The target is a RimJ/RimL family protein N-acetyltransferase from Paraliobacillus ryukyuensis: MKLTGDQLKVTQLTEKHVRLLLRHRLDFFREFNIPYEKSWPSNAISIALPLYYDQLLKKEQSNLFGPCMIQLLLTNQIIGEFNLKQIDHCIEIGYHIFPRHRNNGYATEALKLVCKYIDQIKEIDLIRAYCYKNNKISLHILKKIGFQIKIIEDVITLERGKEA

The starting design is a 75-residue helical minibinder: MSEKEKFIENIRKQAEKLSPREKKRFKKILDELSSKNLTLDELKEAVYDAFWRQINAMNYSEEEEEEELEEEEEQ

This is the structural model for those sequences.
Amino acid sequence: MKLTGDQLKVTQLTEKHVRLLLRHRLDFFREFNIPYEKSWPSNAISIALPLYYDQLLKKEQSNLFGPCMIQLLLTNQIIGEFNLKQIDHCIEIGYHIFPRHRNNGYATEALKLVCKYIDQIKEIDLIRAYCYKNNKISLHILKKIGFQIKIIEDVITLERGKEA
Amino acid sequence: MSEKEKFIENIRKQAEKLSPREKKRFKKILDELSSKNLTLDELKEAVYDAFWRQINAMNYSEEEEEEELEEEEEQ
């Protein structure tokens, strides 16, 4: 998956991306001509990368989803993360824009790109997102994109149906 | 030591780099899964699936609070 918008692109990590990240992180930035970014991948994603790599090597599914990098088109700079996980006919998503890049509309653009892509996937009926109760900006953005609140707990669950 | 125990210990070691909230959630998940009678492959898959929702929730939590308040004032 590689999605290109007006200002940014969302690229799912390939086997080669993950292999370089696991072997030697600086080789990743050099090999792909990506400016060094200390904040990426996050510690949580770094724990998931070996497990994601094992899934890629099994090659059991043609449409394996996983972690993505969000990059600026003009500079190739990584500005955040976007994550996809398929569970049956649902894709669960998450996103994170690094603090210094917030308030530029990047989260909204990334969400629109990914949701539009998912809407075209025949076997997917639902997109699910989670948001902490106190993250009002993300909650507002998700609602504006068409997500509806389904469960209110410490973590709010939102769902967006697929357009027919 | 079994391969399952080595796998869980490696994940616990990596989890020490997480924030306190993230670490607490991952530790609880790891404790639950390590108590089940799973093969190594089943354990790896279960760890991957169980962590994913927590990873996605944590990714939203800390980055986007101030713009919404300003927009609401104009309505």

The structures and binding effects described here are estimates from a predictive model, and none has been measured.

Binder F7, Q14, L18, Y48, F51 and I55 cover a target helix that presents A44, I45, I47 and L51. The binder's third helix continues across the target's sheet, where binder D49 and R53 form salt bridges with target K85 and E92. An acidic tail follows. Each mutant is built on and compared with the parent, the best design so far.

E62W replaces a tail glutamate that only grazes target R102. Predicted binding is essentially unchanged. The tryptophan finds no lasting partner, so its large ring appears to go unused.

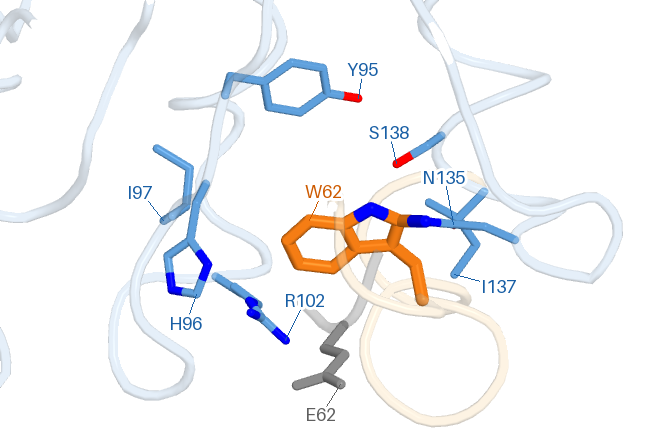
E62W near target Y95, R102 and I137, with the old side chain gray, the new one orange and target residues blue. The close-ups each come from a single predicted structure, whose polar contacts are dashed; some don't hold up in repeat predictions, and the text doesn't count them.

Q14W/E63Q alters a first-helix glutamine lying against target I47 and a tail glutamate with a backbone hydrogen bond to target R102. The mutant is predicted to bind more weakly, and the model cannot place it with confidence. Crowding near I47 or loss of the tail charge could be responsible.

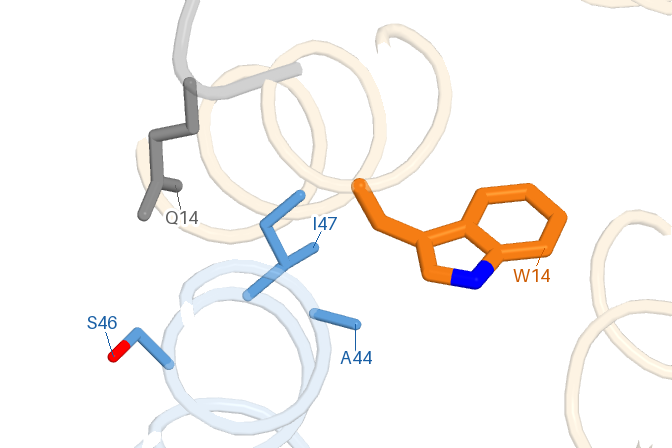
Q14W beside target A44, S46 and I47.

N56Y/A57Y puts aromatic rings on the third helix, where binder N56 touches target I93 and G94 and binder A57 touches target Y130. The prediction comes out level with the parent. The pose shifts: the tyrosine at 56 reaches target A44, I45 and N83 and hydrogen-bonds to E81, while the one at 57 stays against target Y130. The site seems to accommodate the bulk without rewarding it.

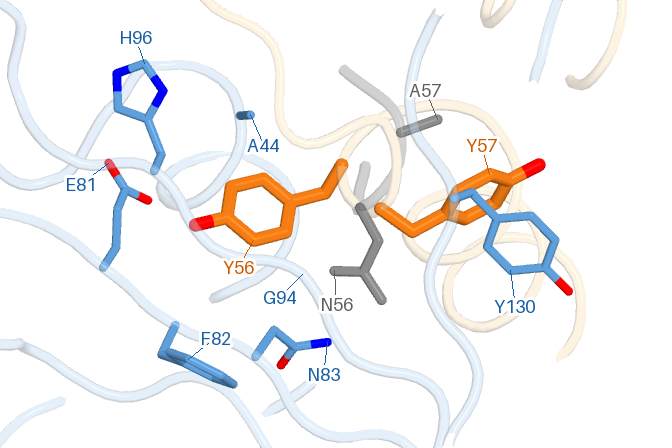
N56Y/A57Y among target A44, E81, N83, G94 and Y130.

E62M returns to the glutamate at the fringe of target R102. Again the predicted binding hardly moves. Methionine makes no stable contact, and binder R21 loses its packing on target Y132 at no evident cost.

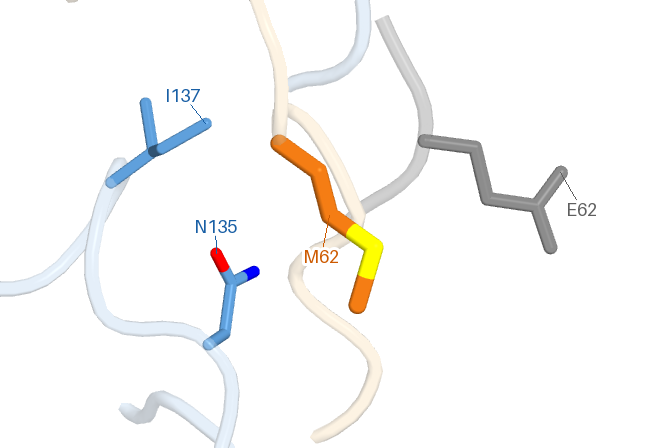
E62M near target N135 and I137.

N59S shortens a loop residue resting on target Y95. The mutant ties with the parent in the prediction. Serine keeps that contact and hydrogen-bonds to the Y95 backbone, perhaps just making up for its smaller surface.

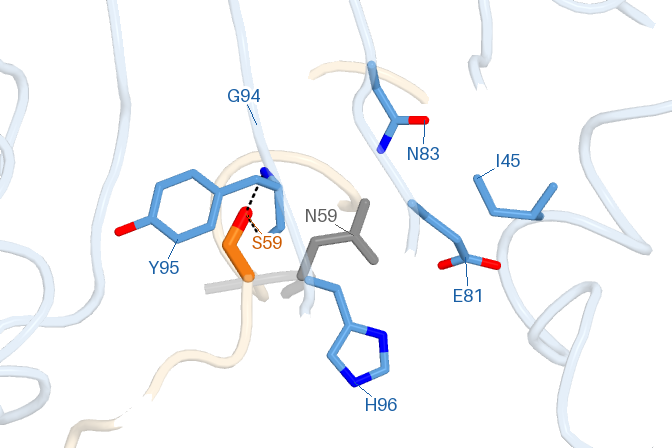
N59S beside target G94, Y95 and H96.

E71D trims a tail residue that has no consistent target contact. No real effect on binding is predicted. Aspartate keeps the charge and likewise stays unengaged.

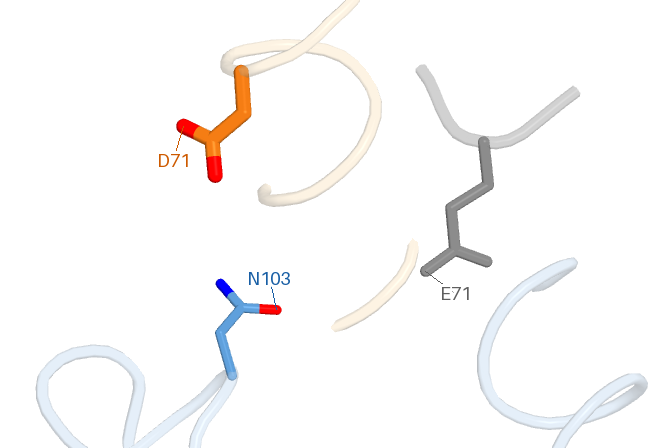
E71D in the vicinity of target N103.

L18N changes the loop leucine that packs against target N43, A44 and I47. It is predicted to weaken binding, and the pose becomes uncertain. A polar amide is probably a poor cover for the nonpolar A44 and I47.

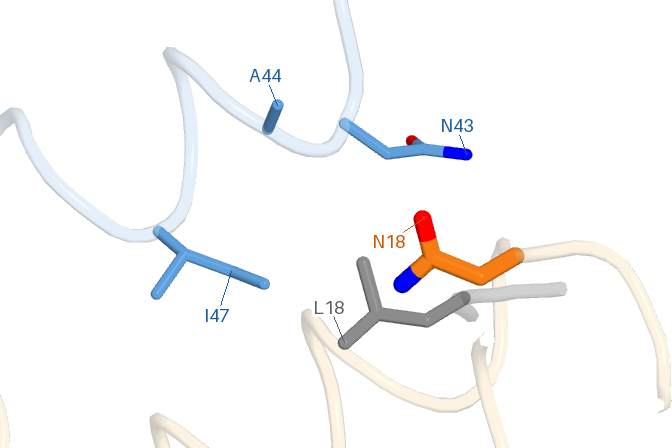
L18N facing target N43, A44 and I47.

R53G/Y60D removes the arginine paired with target E92 and a tyrosine that touches target G94, Y95, Y130 and C131. This mutant comes out behind in the prediction, with no reliable placement. Glycine may loosen the third helix, or aspartate may be unwelcome beside the target's aromatic rings; the pair cannot distinguish these.

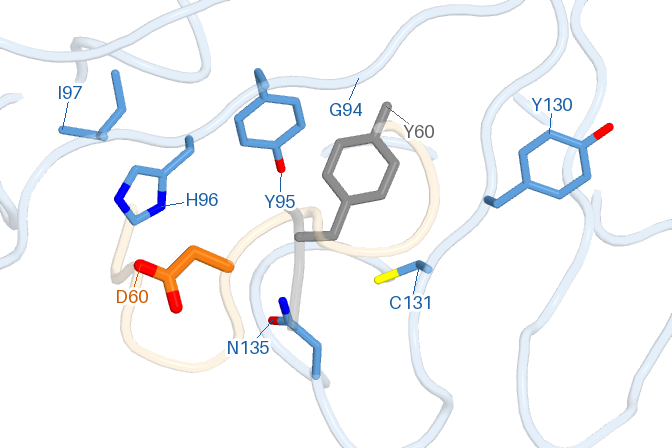
Y60D near target G94, Y95, Y130 and C131.

K17E/E63N reverses the charge of a lysine that packs on target N43 and shares a backbone hydrogen bond with it, and neutralizes the glutamate bonded to target R102. Weaker binding is predicted, without a trustworthy pose. Both mutants that remove binder E63 fall behind, but each carries another substitution that could be the cause.

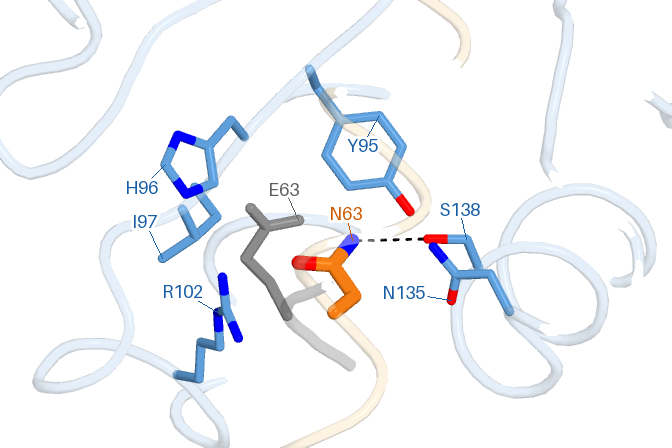
E63N near target Y95, R102 and N135.

R53T/E64L replaces the salt-bridge partner of target E92 and a glutamate that brushes target Y95, R102 and N135. Predicted binding holds steady. Threonine hydrogen-bonds to E92 and leucine has no persistent contact, suggesting that a neutral polar group can stand in for the arginine.

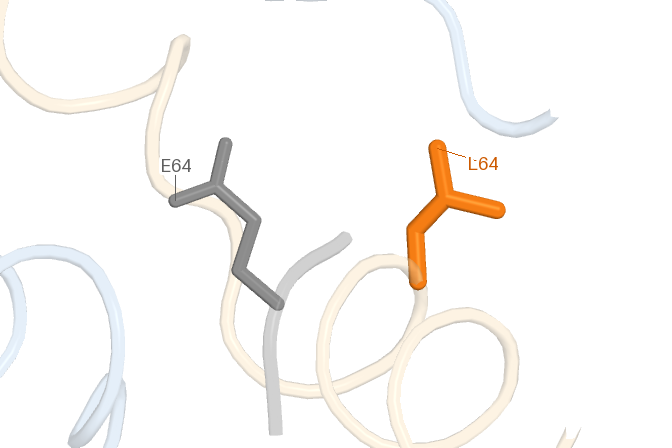
E64L, with no target residue close enough to be drawn.

R25K swaps a second-helix arginine lying on target Y132. The prediction is about even. Lysine only skims Y132 and V155, while binder E65 reaches target N103 and binder E70 pairs with target K144. These tail contacts may offset the loss or simply matter little.

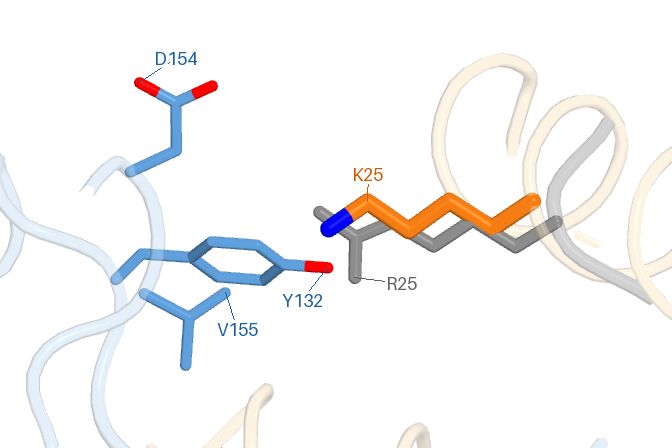
R25K beside target Y132, D154 and V155.

V47L enlarges a third-helix valine that has only slight contact with target L51. It is predicted to strengthen binding greatly, and the mutant becomes the parent. Leucine itself still hardly touches L51. However, binder F26 now packs on target A44 and I47 and binder K44 on target L51, while binder W52 leaves target K85. The effect is probably indirect, with leucine adjusting the binder's core so that its neighbors fit the target helix more closely.

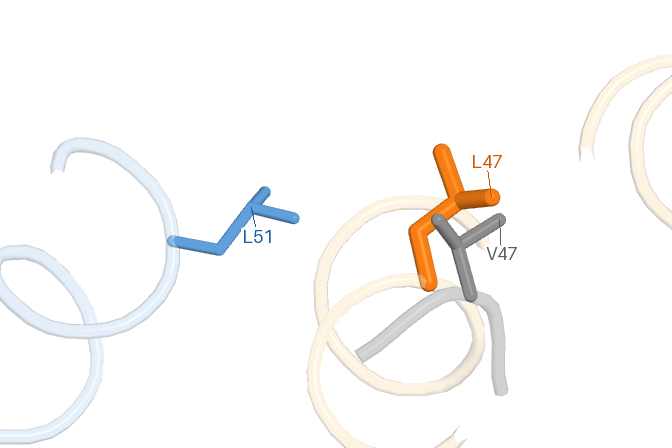
V47L near target L51.

I55T puts a smaller, polar side chain where isoleucine covers target A44 and I45. The mutant is predicted to bind far more weakly. Threonine holds no steady contact, the pose shifts, binder F26 comes off target A44 and I47, and binder E45 loses a salt bridge to target K58. Isoleucine likely anchors the binder on this hydrophobic patch, and new contacts elsewhere do not compensate.

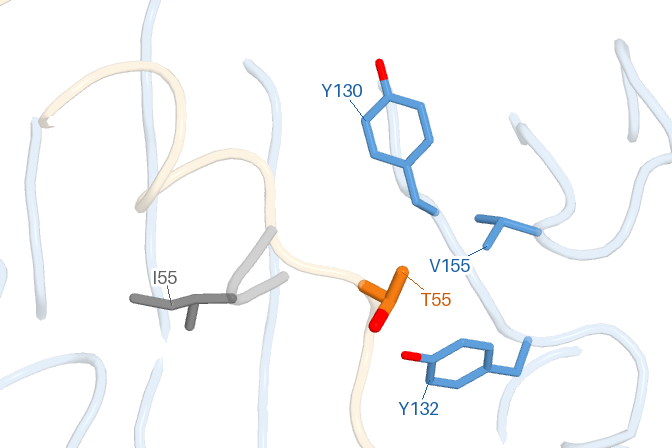
I55T, shown with target Y130, Y132 and V155.

E22M changes a second-helix glutamate at the edge of target A44. It leaves predicted binding much as it was. Methionine gets no better hold on A44, and a new contact between binder M58 and target Y132 brings no clear benefit.

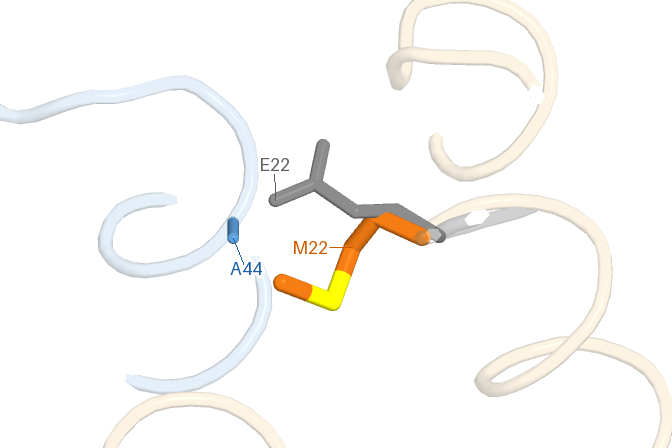
E22M next to target A44.

Q14V/E67N alters the glutamine on target I47 and a tail glutamate with no regular partner. It comes out far behind in the prediction. Valine still touches I47 and asparagine grazes target N103, but binder F26 loses target A44 and binder W52 loses target Y52. A β-branched valine may disturb the first helix and its packing, although the tail substitution cannot be excluded.

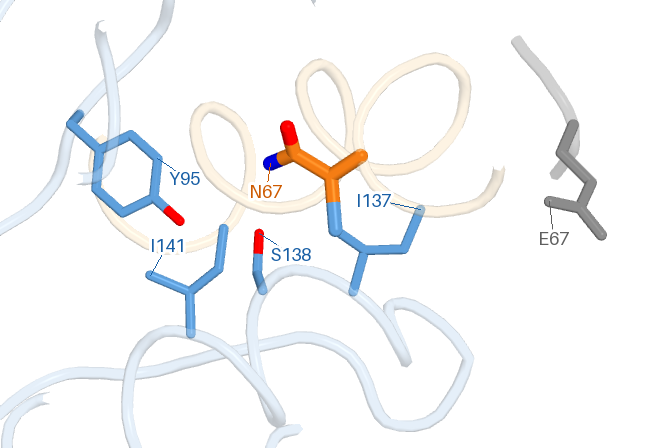
E67N, shown with target Y95, I137, S138 and I141.

K44R replaces a binder lysine that packs on target L51 and forms a salt bridge with target D54. The two are predicted to bind about equally. Arginine preserves both interactions, as expected of another long, positive side chain.

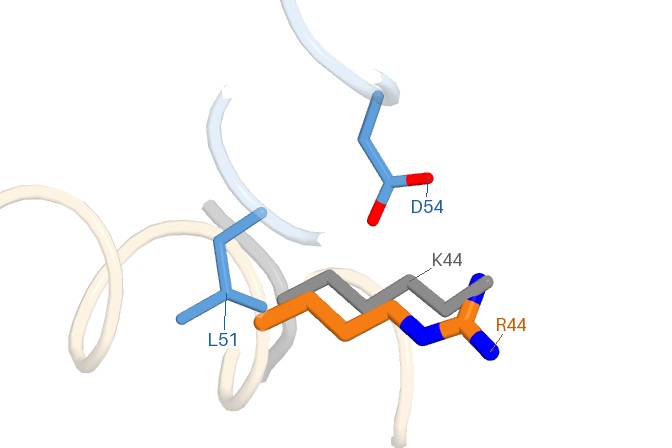
K44R beside target L51 and D54.

W52M/N59Q changes a tryptophan set among target I45, A48, Y52, P67 and N83, and an asparagine that in this parent only brushes target Y95 and its neighbors. The mutant is predicted to bind more tightly and takes over as the parent, retaining V47L. Methionine packs on target I45, N83 and K85, glutamine rests on Y95, and binder I11 reaches target I47, though the bridge from binder E45 to target K58 is lost. Flexible methionine may seat more easily, or longer glutamine may reach better; neither is tested alone.

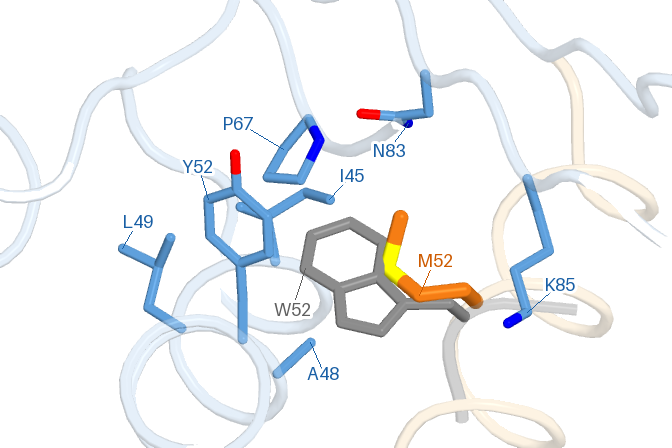
W52M among target I45, A48, Y52, N83 and K85.

Y60G removes a binder ring that by now only skims target Y95, N135 and S138. The predicted difference is negligible. Glycine makes a backbone hydrogen bond to N135, binder S61 meets target Y132, and the bridge to target K58 returns. The ring appears dispensable in this parent.

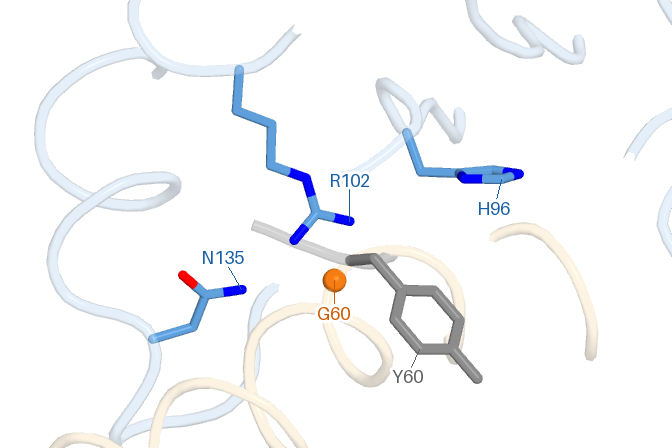
Y60G near target H96, R102 and N135.

R53T/N56M changes the arginine that pairs with target E92 and touches I87 but sits near the positive R128, along with an asparagine hydrogen-bonded to the backbone of target E92 and G94. The prediction neither gains nor loses. Threonine hydrogen-bonds to E92 and packs on target Y130, methionine spreads over target N83, K85 and E92 to G94, and binder D49 loses its salt bridge to K85. Added packing plausibly balances the lost polar interactions.

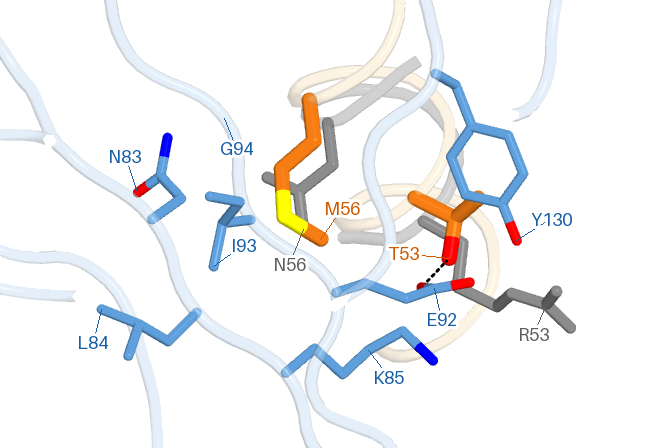
R53T/N56M against target N83, K85, E92, G94 and Y130.

The best design overall is V47L/W52M/N59Q, which has a confidently modelled interface and is predicted to bind much more tightly than the starting design: MSEKEKFIENIRKQAEKLSPREKKRFKKILDELSSKNLTLDELKEALYDAFMRQINAMQYSEEEEEEELEEEEEQ

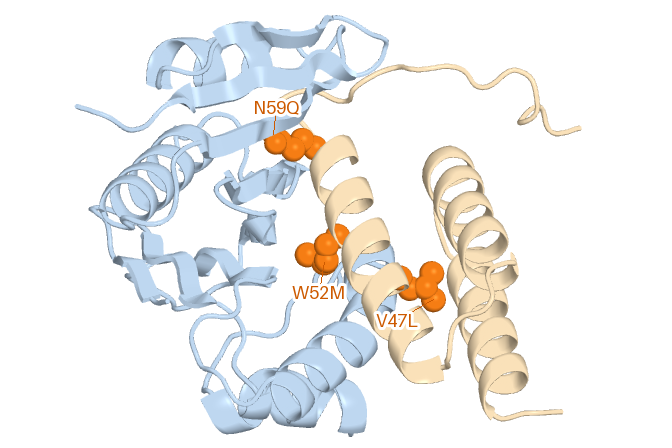
The final complex, with the target pale blue, the binder pale orange and the substituted side chains as orange spheres.

Above all, the predictions favor close hydrophobic coverage of target A44, I45, I47 and L51. Binder L18 and I55 each fare better than the polar replacement tried, and leucine at 47 appears to help from behind, bringing F26 into contact. Binder F7, I11, Y48 and F51 complete this face but are not varied. At its edge, either lysine or arginine at binder position 44 suits target D54.

Toward the sheet, the predictions favor methionine at binder position 52 together with glutamine at 59, against target I45, N83, K85 and Y95. Arginine or threonine at 53 can engage target E92, and 56 and 57 accept larger side chains without gain. Hydrophobic residues at 22, 62 or 64 add nothing evident.

The clearest things to avoid are polar substitutions at binder positions 18 and 55. Replacing Q14, K17 or E63, or introducing glycine at 53 or aspartate at 60, also calls for caution, although these come out behind only in double mutants.